# Side-chain swaps in a nanobody against an ASCH domain protein

The starting design was a 119-residue nanobody (VHH) with no confidently predicted pose on its target, an ASCH domain-containing protein from Bacteroidota. All structures and binding outcomes here were computed, and none was tested by experiment.

Target sequence: MKTISIRQPWASLICHGIKDIENRTWSCPKKYLGQRVLIHSSGKPLNYDNFYDSILTNEQLLALPENKEWKDFNFCTGSIIGSVKIVDCVQNHSSIWAEKGVYNWVLKDAILFDKPISNVKGKLSFWDYPYCGIEER

Starting nanobody: QVQLVESGGGLVQPGGSLRLSCAASGSDFPIYLMGWYRQAPGEQRESVASMNINGRPSYADSVKGRFTISRDNAKNTVALQMNSLKPEDTAVYYCHALQIIRGRIKHYWGQGTQVTVSS

Predicted structure:
Amino acid sequence: MKTISIRQPWASLICHGIKDIENRTWSCPKKYLGQRVLIHSSGKPLNYDNFYDSILTNEQLLALPENKEWKDFNFCTGSIIGSVKIVDCVQNHSSIWAEKGVYNWVLKDAILFDKPISNVKGKLSFWDYPYCGIEER
Amino acid sequence: QVQLVESGGGLVQPGGSLRLSCAASGSDFPIYLMGWYRQAPGEQRESVASMNINGRPSYADSVKGRFTISRDNAKNTVALQMNSLKPEDTAVYYCHALQIIRGRIKHYWGQGTQVTVSS
Repeated sequence: MKTISIRQPWASLICHGIKDIENRTWSCPKKYLGQRVLIHSSGKPLNYDNFYDSILTNEQLLALPENKEWKDFNFCTGSIIGSVKIVDCVQNHSSIWAEKGVYNWVLKDAILFDKPISNVKGKLSFWDYPYCGIEER
Repeated sequence: QVQLVESGGGLVQPGGSLRLSCAASGSDFPIYLMGWYRQAPGEQRESVASMNINGRPSYADSVKGRFTISRDNAKNTVALQMNSLKPEDTAVYYCHALQIIRGRIKHYWGQGTQVTVSS
């Protein structure tokens, strides 16, 4: 199944359905529009005190759900944590998550897995992971 | 539990000024974001201004250059200086606080204070 690596906290915010944009310097290939992809979480472990203040705008902070604990966001790294459908690729999207000067991949139908698939090394761009509904095992 | 106490609303003529104030009490944990929302009759509540614990402000486009938010972290107070008031600024203004405790996000709201801008 096609997989994309995304740095935390953005990977978990996407899989929770909070962040509806993936910002990339390259356009999403047309063949992946309408496709569901796995989300691999990458990056350094989050310092909780730095997460909210250092990297979110006030508007993005206000979009975080009420009464969530740190564990409920599942900010693990090196893991496949869920999936999302890529439905469009535009520039200058009006979402509070959209960055100017890059491509905004529009995301829908986010799924957070109950258990992440741990110890997975990320790769660049779209890459293949042998996913066959592992949670059914 | 955080309690928010607002003051400073009232009736003012167009072009006038008001200063809203809000004090937070009832918690030993830092309040990460403090700010102001407003709601006019028949409209949705909208963000007006906010300031995070490090003093970074954010403003709605409709109030930029006219309103100034300030914050005192030692007293857990936030103020909104509203200048050059217009009839479209008429609304109930709500103090808002966001607290984060061990990753748990909590929102608190004041009771609201009426601001009326009328000739």

Numbering is sequential along each chain, and residues are the nanobody's unless marked as the target's. Each mutant was built from and compared with the best design up to that point, called the working design.

## 1. Tyr32His

Tyr32, in CDR1, had no assignable contacts because the pose was uncertain. Its swap to histidine was predicted to be beneficial, and the mutant became the working design. The smaller, more polar ring only grazed target Asp53, too little contact to explain the gain.

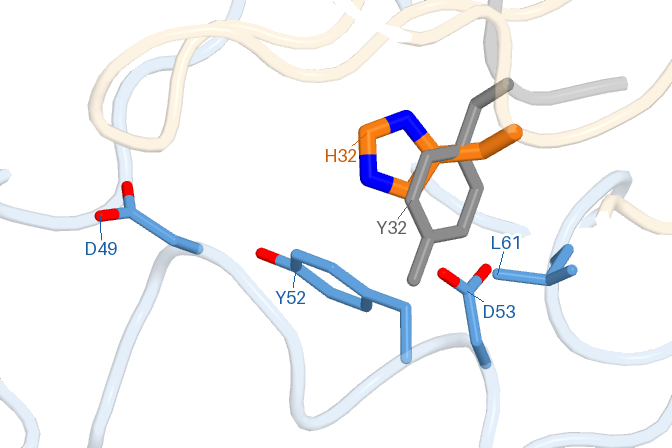
Tyr32His near target Asp49, Tyr52, Asp53 and Leu61, with the old side chain gray, the new one orange and target residues blue. These views use one predicted model apiece and draw its polar contacts as dashes; the text counts only contacts that most of the models share.

## 2. Lys106Gly

Lys106, in CDR3, hydrogen-bonded to target Asn67. Predicted affinity was about the same with glycine, and lysine was kept. Gly106 made no persistent contact, suggesting that the lysine's bond contributed little.

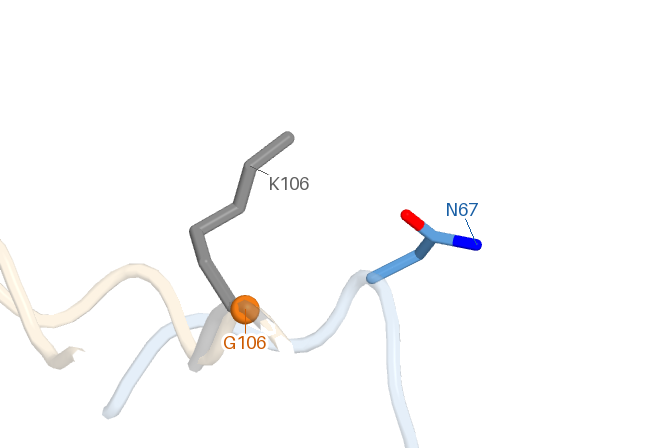
Lys106Gly beside target Asn67.

## 3. Pro57Asn

Pro57, in CDR2, brushed target Asn58. The swap was predicted to be neutral and was not adopted. Asparagine made the same marginal contact, and its amide found no hydrogen-bonding partner on the target.

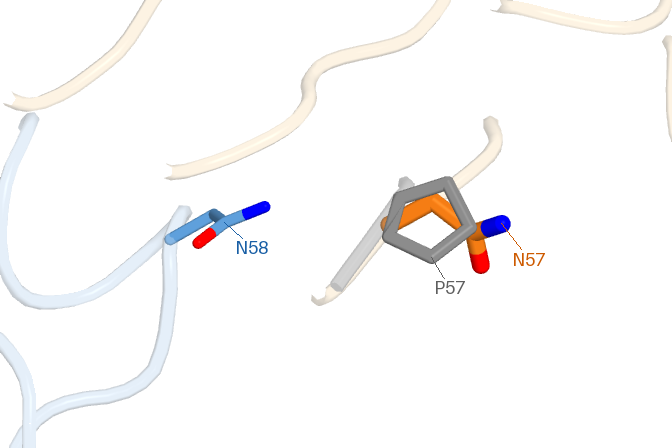
Pro57Asn with target Asn58.

## 4. Ile53Tyr

Ile53, in CDR2, rested against target Asp53. The calculation had no clear preference between the two residues, so isoleucine stayed. Tyrosine scarcely reached the aspartate, implying that the original packing mattered little.

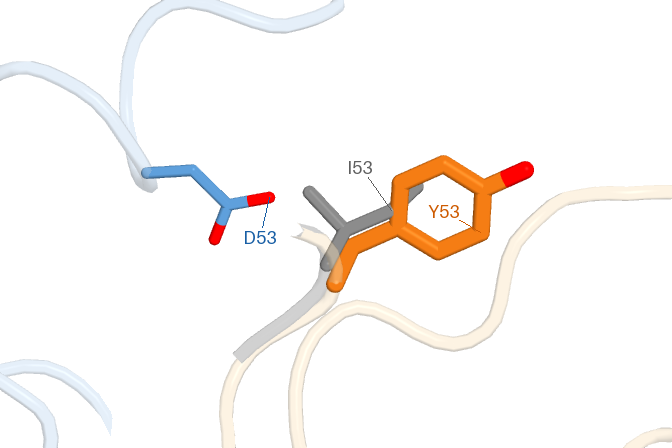
Ile53Tyr next to target Asp53.

## 5. Asn52Arg

Asn52, in CDR2, made only glancing contact with target Asp53 and Asn58. Arginine was predicted to stabilize the complex greatly and entered the working design.

Arg52 hydrogen-bonded to the backbone of target Tyr52, Asp53 and Leu56, bonded to target Asn58, and packed against target Asn58 and Leu61. Its length and multidentate guanidinium probably let it engage backbone carbonyls beyond the reach of asparagine. Elsewhere, Arg56 traded a bond to target Asn58 for one to the target Ser54 backbone. The Gly103 backbone bonded to target Tyr48 and Tyr52 instead of Trp70, and Ile105 lost its backbone pairing with target Asn67.

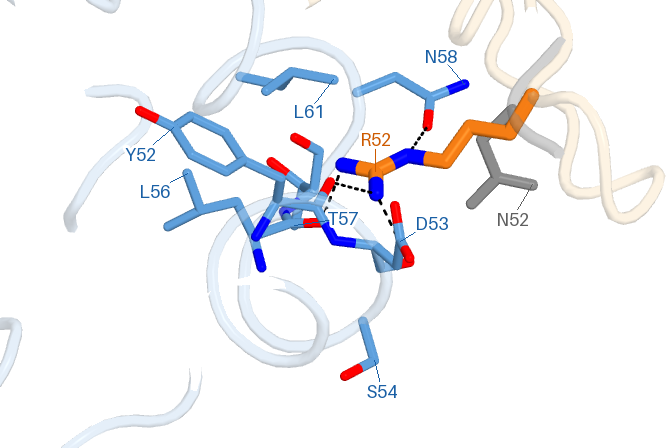
Asn52Arg among target Tyr52, Asp53, Leu56, Asn58 and Leu61.

## 6. Arg56Lys

Arg56, in CDR2, hydrogen-bonded to the backbone of target Ser54 and Leu56, while its own backbone bonded to target Asn58. By the model, the lysine mutant was about as likely to bind, and it was set aside. Only the bond to target Asn58 survived, so the other bonds appeared dispensable.

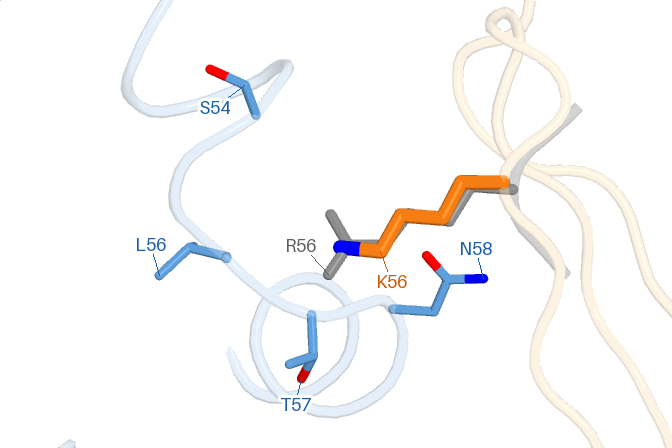
Arg56Lys near target Ser54, Leu56 and Asn58.

## 7. Leu33Ala

Leu33, in CDR1, packed against target Asn58 and Leu62. Alanine was strongly disfavored by the calculation, and leucine was retained. Ala33 had no lasting target contact, Arg56 lost its bond to target Leu56, and CDR3 gained contacts with target Tyr52 and Asn67. Leucine's particular fit probably helped seat the neighboring loops.

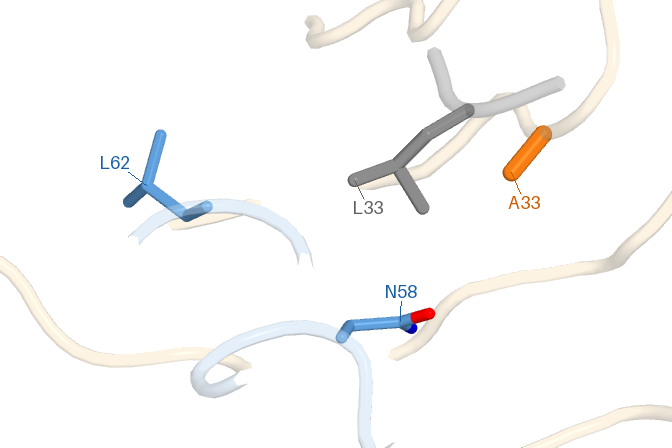
Leu33Ala facing target Asn58 and Leu62.

## 8. Gly103Trp

Gly103, in CDR3, hydrogen-bonded through its backbone to target Tyr48 and Tyr52. Predicted affinity was much lower with tryptophan, which was discarded. Trp103 packed on target Tyr48 and Trp70 and paired with the latter's backbone, but the tyrosine bonds vanished, as did the Arg56 bond to target Ser54. Those tyrosine bonds may require a close approach or a backbone conformation best suited to glycine.

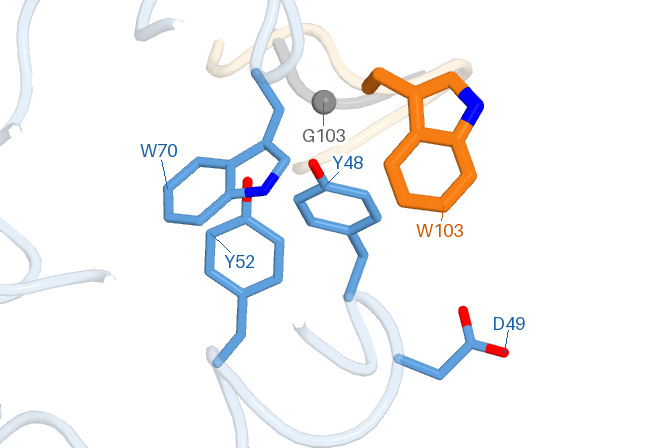
Gly103Trp among target Tyr48, Tyr52 and Trp70.

## 9. Leu98Ile/Arg102Ile

In CDR3, Leu98 lay against target Leu61 and Leu62, and Arg102 skimmed target Tyr48. The pair was predicted to be deleterious, and neither swap was kept. Ile98 reached only target Leu62, Ile102 remained peripheral, and Arg56 lost its bond to target Ser54. Reduced hydrophobic packing was a plausible cause, although the swaps were not tested separately.

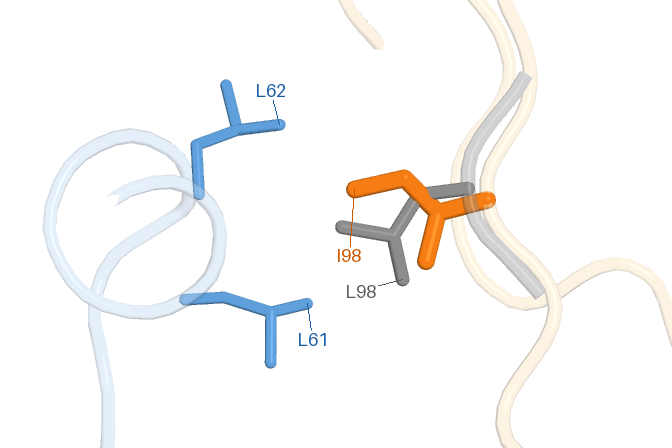
Leu98Ile with target Leu61 and Leu62.

## 10. Gly103Met

Methionine replaced the glycine whose backbone bonded to target Tyr48 and Tyr52. This mutant was far less likely to bind, by the model, so Gly103 stayed. Like tryptophan, methionine exchanged the tyrosine bonds for packing on target Tyr48 and Trp70 and a backbone bond to the latter. Arg104 and Ile105 gained contact with target Asn67, while Arg56 released target Ser54 and Leu56. Even a flexible side chain apparently displaced the loop.

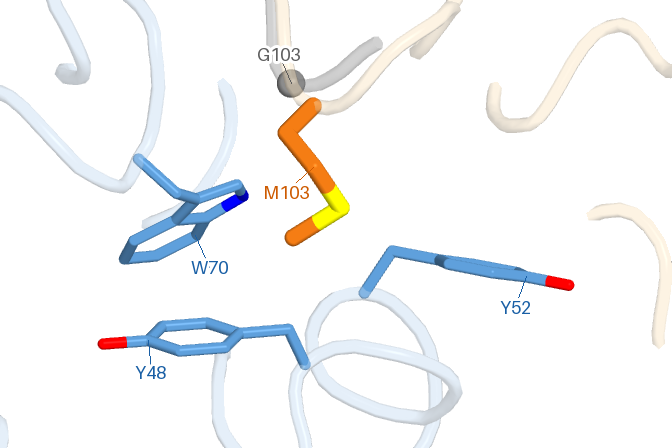
Gly103Met near target Tyr48, Tyr52 and Trp70.

## 11. Ser58Ala/Gly103Asp

Ser58, in CDR2, packed on target Asn58, and Gly103 held its backbone bonds to the target tyrosines. Together the swaps were predicted to destabilize the complex, and both were dropped. Ala58 preserved the packing. Asp103 lost the tyrosine bonds, lay against target Tyr48, Glu69 and Trp70, and paired with the target Trp70 backbone. The earlier mutants made losing glycine the likelier cause, though this one could not separate the effects.

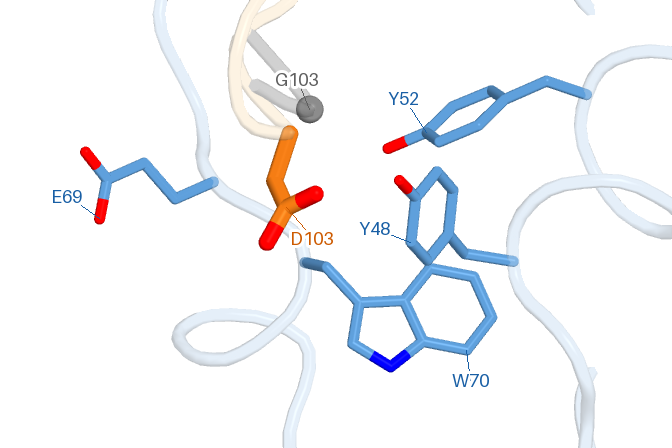
Gly103Asp beside target Tyr48, Tyr52, Glu69 and Trp70.

## 12. Leu33Ile

Leu33, which contacted target Asn58 and Leu62, was exchanged for its β-branched isomer. The swap was predicted to be strongly deleterious, leaving the working design unchanged. Ile33 kept those contacts and added target Leu61, while Arg104 and Ile105 engaged target Asn67. However, Arg52 no longer packed on target Asn58, and Arg56 lost its bonds to target Ser54 and Leu56. Shape, and its effect on CDR2, seemed to matter beyond hydrophobicity alone.

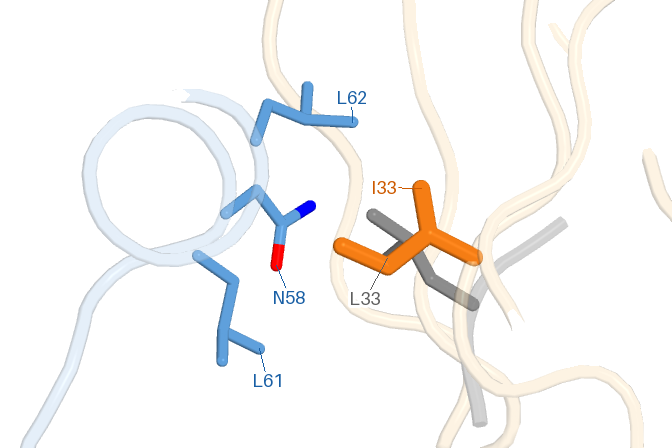
Leu33Ile against target Asn58, Leu61 and Leu62.

## 13. Leu33Ile/His107Tyr

Leu33 packed on target Asn58 and Leu62, and His107, in CDR3, on target Glu66. The calculation favored this combination, and both swaps joined the working design.

Tyr107 hydrogen-bonded to the backbone of target Leu61, Leu62 and Leu64, packed on target Leu62 and Glu66, and bonded to the latter through its own backbone. Ile33 again added target Leu61. Gly103 paired with the target Trp70 backbone, and Arg104 and Ile105 engaged target Asn67, while Arg52 lost target Leu61 and Arg56 lost target Ser54. Since Leu33Ile alone was disfavored, the gain probably came from tyrosine, whose hydroxyl could reach carbonyls at the end of a target helix. His107Tyr was never tested alone.

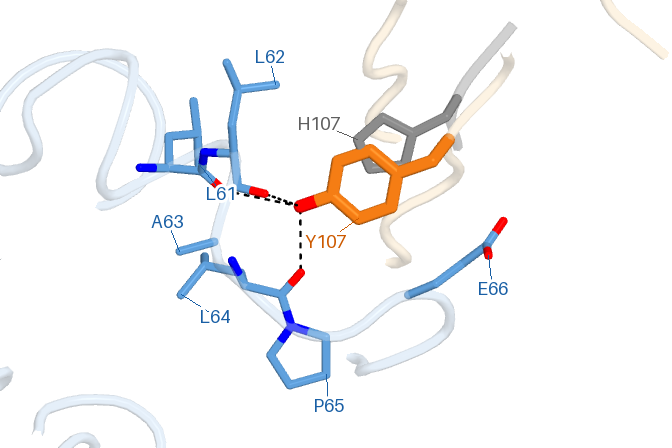
His107Tyr with target Leu61, Leu62, Leu64 and Glu66.

## 14. Pro57Ala

Pro57 still lay at the fringe of target Asn58. Alanine left predicted affinity essentially unchanged and was not carried forward. It made the same light contact, while the Ser50 backbone gained a bond to target Asn58 and Ile33 lost its packing there. As with asparagine, the position appeared tolerant.

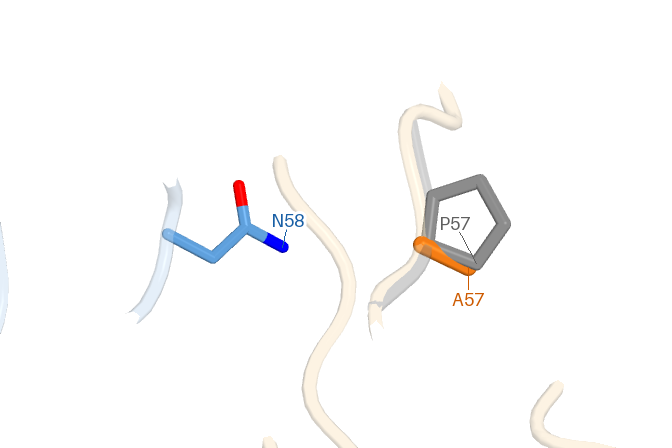
Pro57Ala next to target Asn58.

## 15. Arg104Gln/Tyr107Thr

Arg104, in CDR3, packed on target Asn67 and Glu69 and formed a salt bridge with the latter. Tyr107 bonded to the backbone of target Leu61, Leu62 and Leu64. The double mutant was predicted to destabilize the complex severely and was not retained. Uncharged Gln104 kept only the packing on target Glu69, and the short Thr107 packed and bonded only with target Glu66. Losing the salt bridge, the tyrosine's bonds or both could have been responsible.

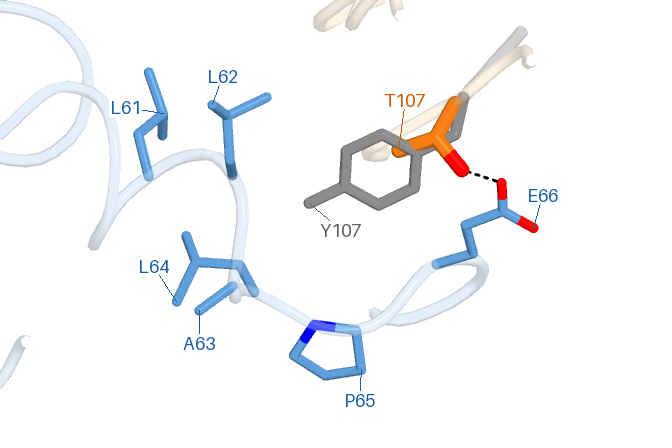
Tyr107Thr near target Leu61, Leu62, Leu64 and Glu66.

## 16. Tyr107Trp

Tryptophan replaced Tyr107, which bonded to the target backbone and lay on target Leu62 and Glu66. Predicted affinity was far lower, so tyrosine remained. Trp107 preserved the packing and the backbone bond to target Glu66 but, like threonine, made no bonds to the backbone of target Leu61, Leu62 or Leu64. This pointed to the placement of the hydroxyl as more important than aromatic bulk.

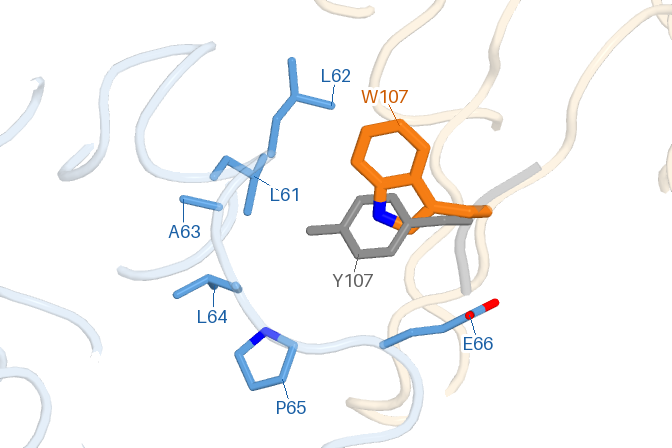
Tyr107Trp beside target Leu61, Leu62, Leu64 and Glu66.

## 17. Ile105Arg

Ile105, in CDR3, packed on target Tyr52 and Leu64 and paired with the backbone of target Asn67 and Lys68. The calculation heavily disfavored arginine, and isoleucine was kept. Arg105 formed a salt bridge with target Asp53, packed on target Leu64 and Trp70, and still bonded to target Asn67 and Lys68. Yet its packing on target Tyr52 was gone, along with the Arg52 bond to that residue and the tyrosine bonds of Gly103. A long, charged side chain probably disrupted this largely hydrophobic site.

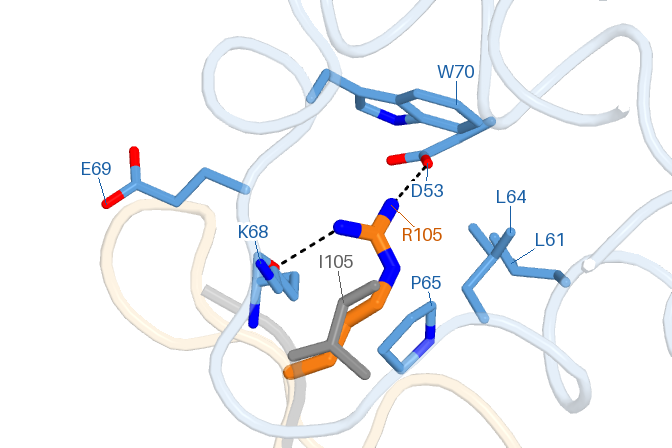
Ile105Arg among target Asp53, Leu64, Lys68 and Trp70.

## The final design and what the target wants

The best design was mutant 13, carrying Tyr32His/Leu33Ile/Asn52Arg/His107Tyr. It had a confidently modelled interface and was far more likely to bind than the start, by the model.

Final nanobody: QVQLVESGGGLVQPGGSLRLSCAASGSDFPIHIMGWYRQAPGEQRESVASMRINGRPSYADSVKGRFTISRDNAKNTVALQMNSLKPEDTAVYYCHALQIIRGRIKYYWGQGTQVTVSS

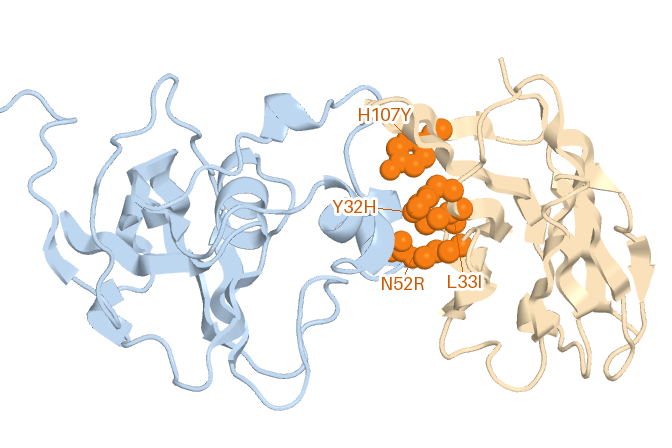
The final complex, with the target pale blue, the nanobody pale orange and side chains that differ from the start as orange spheres.

The predictions favor side chains that hydrogen-bond to the target's backbone: arginine at 52 for target Tyr52, Asp53 and Leu56, and tyrosine at 107 for target Leu61, Leu62 and Leu64. They also favor glycine at 103, against target Tyr48, Tyr52 and Trp70, and a compact aliphatic residue at 105, on target Tyr52 and Leu64. Aliphatic residues at 33 and 98 cover target Leu61 and Leu62, though isoleucine at 33 was favored only alongside Tyr107. Leu98 and the Arg104 salt bridge to target Glu69 look worth keeping, on evidence from double mutants only. Histidine was preferred to tyrosine at 32 for unclear reasons, while positions 53, 56, 57 and 106 tolerated the swaps tried.

The calculations argue against adding a side chain at 103, truncating 33, putting arginine at 105 or replacing Tyr107. New packing or a new salt bridge brought no predicted benefit when it cost the hydrogen bonds to target Tyr48 and Tyr52.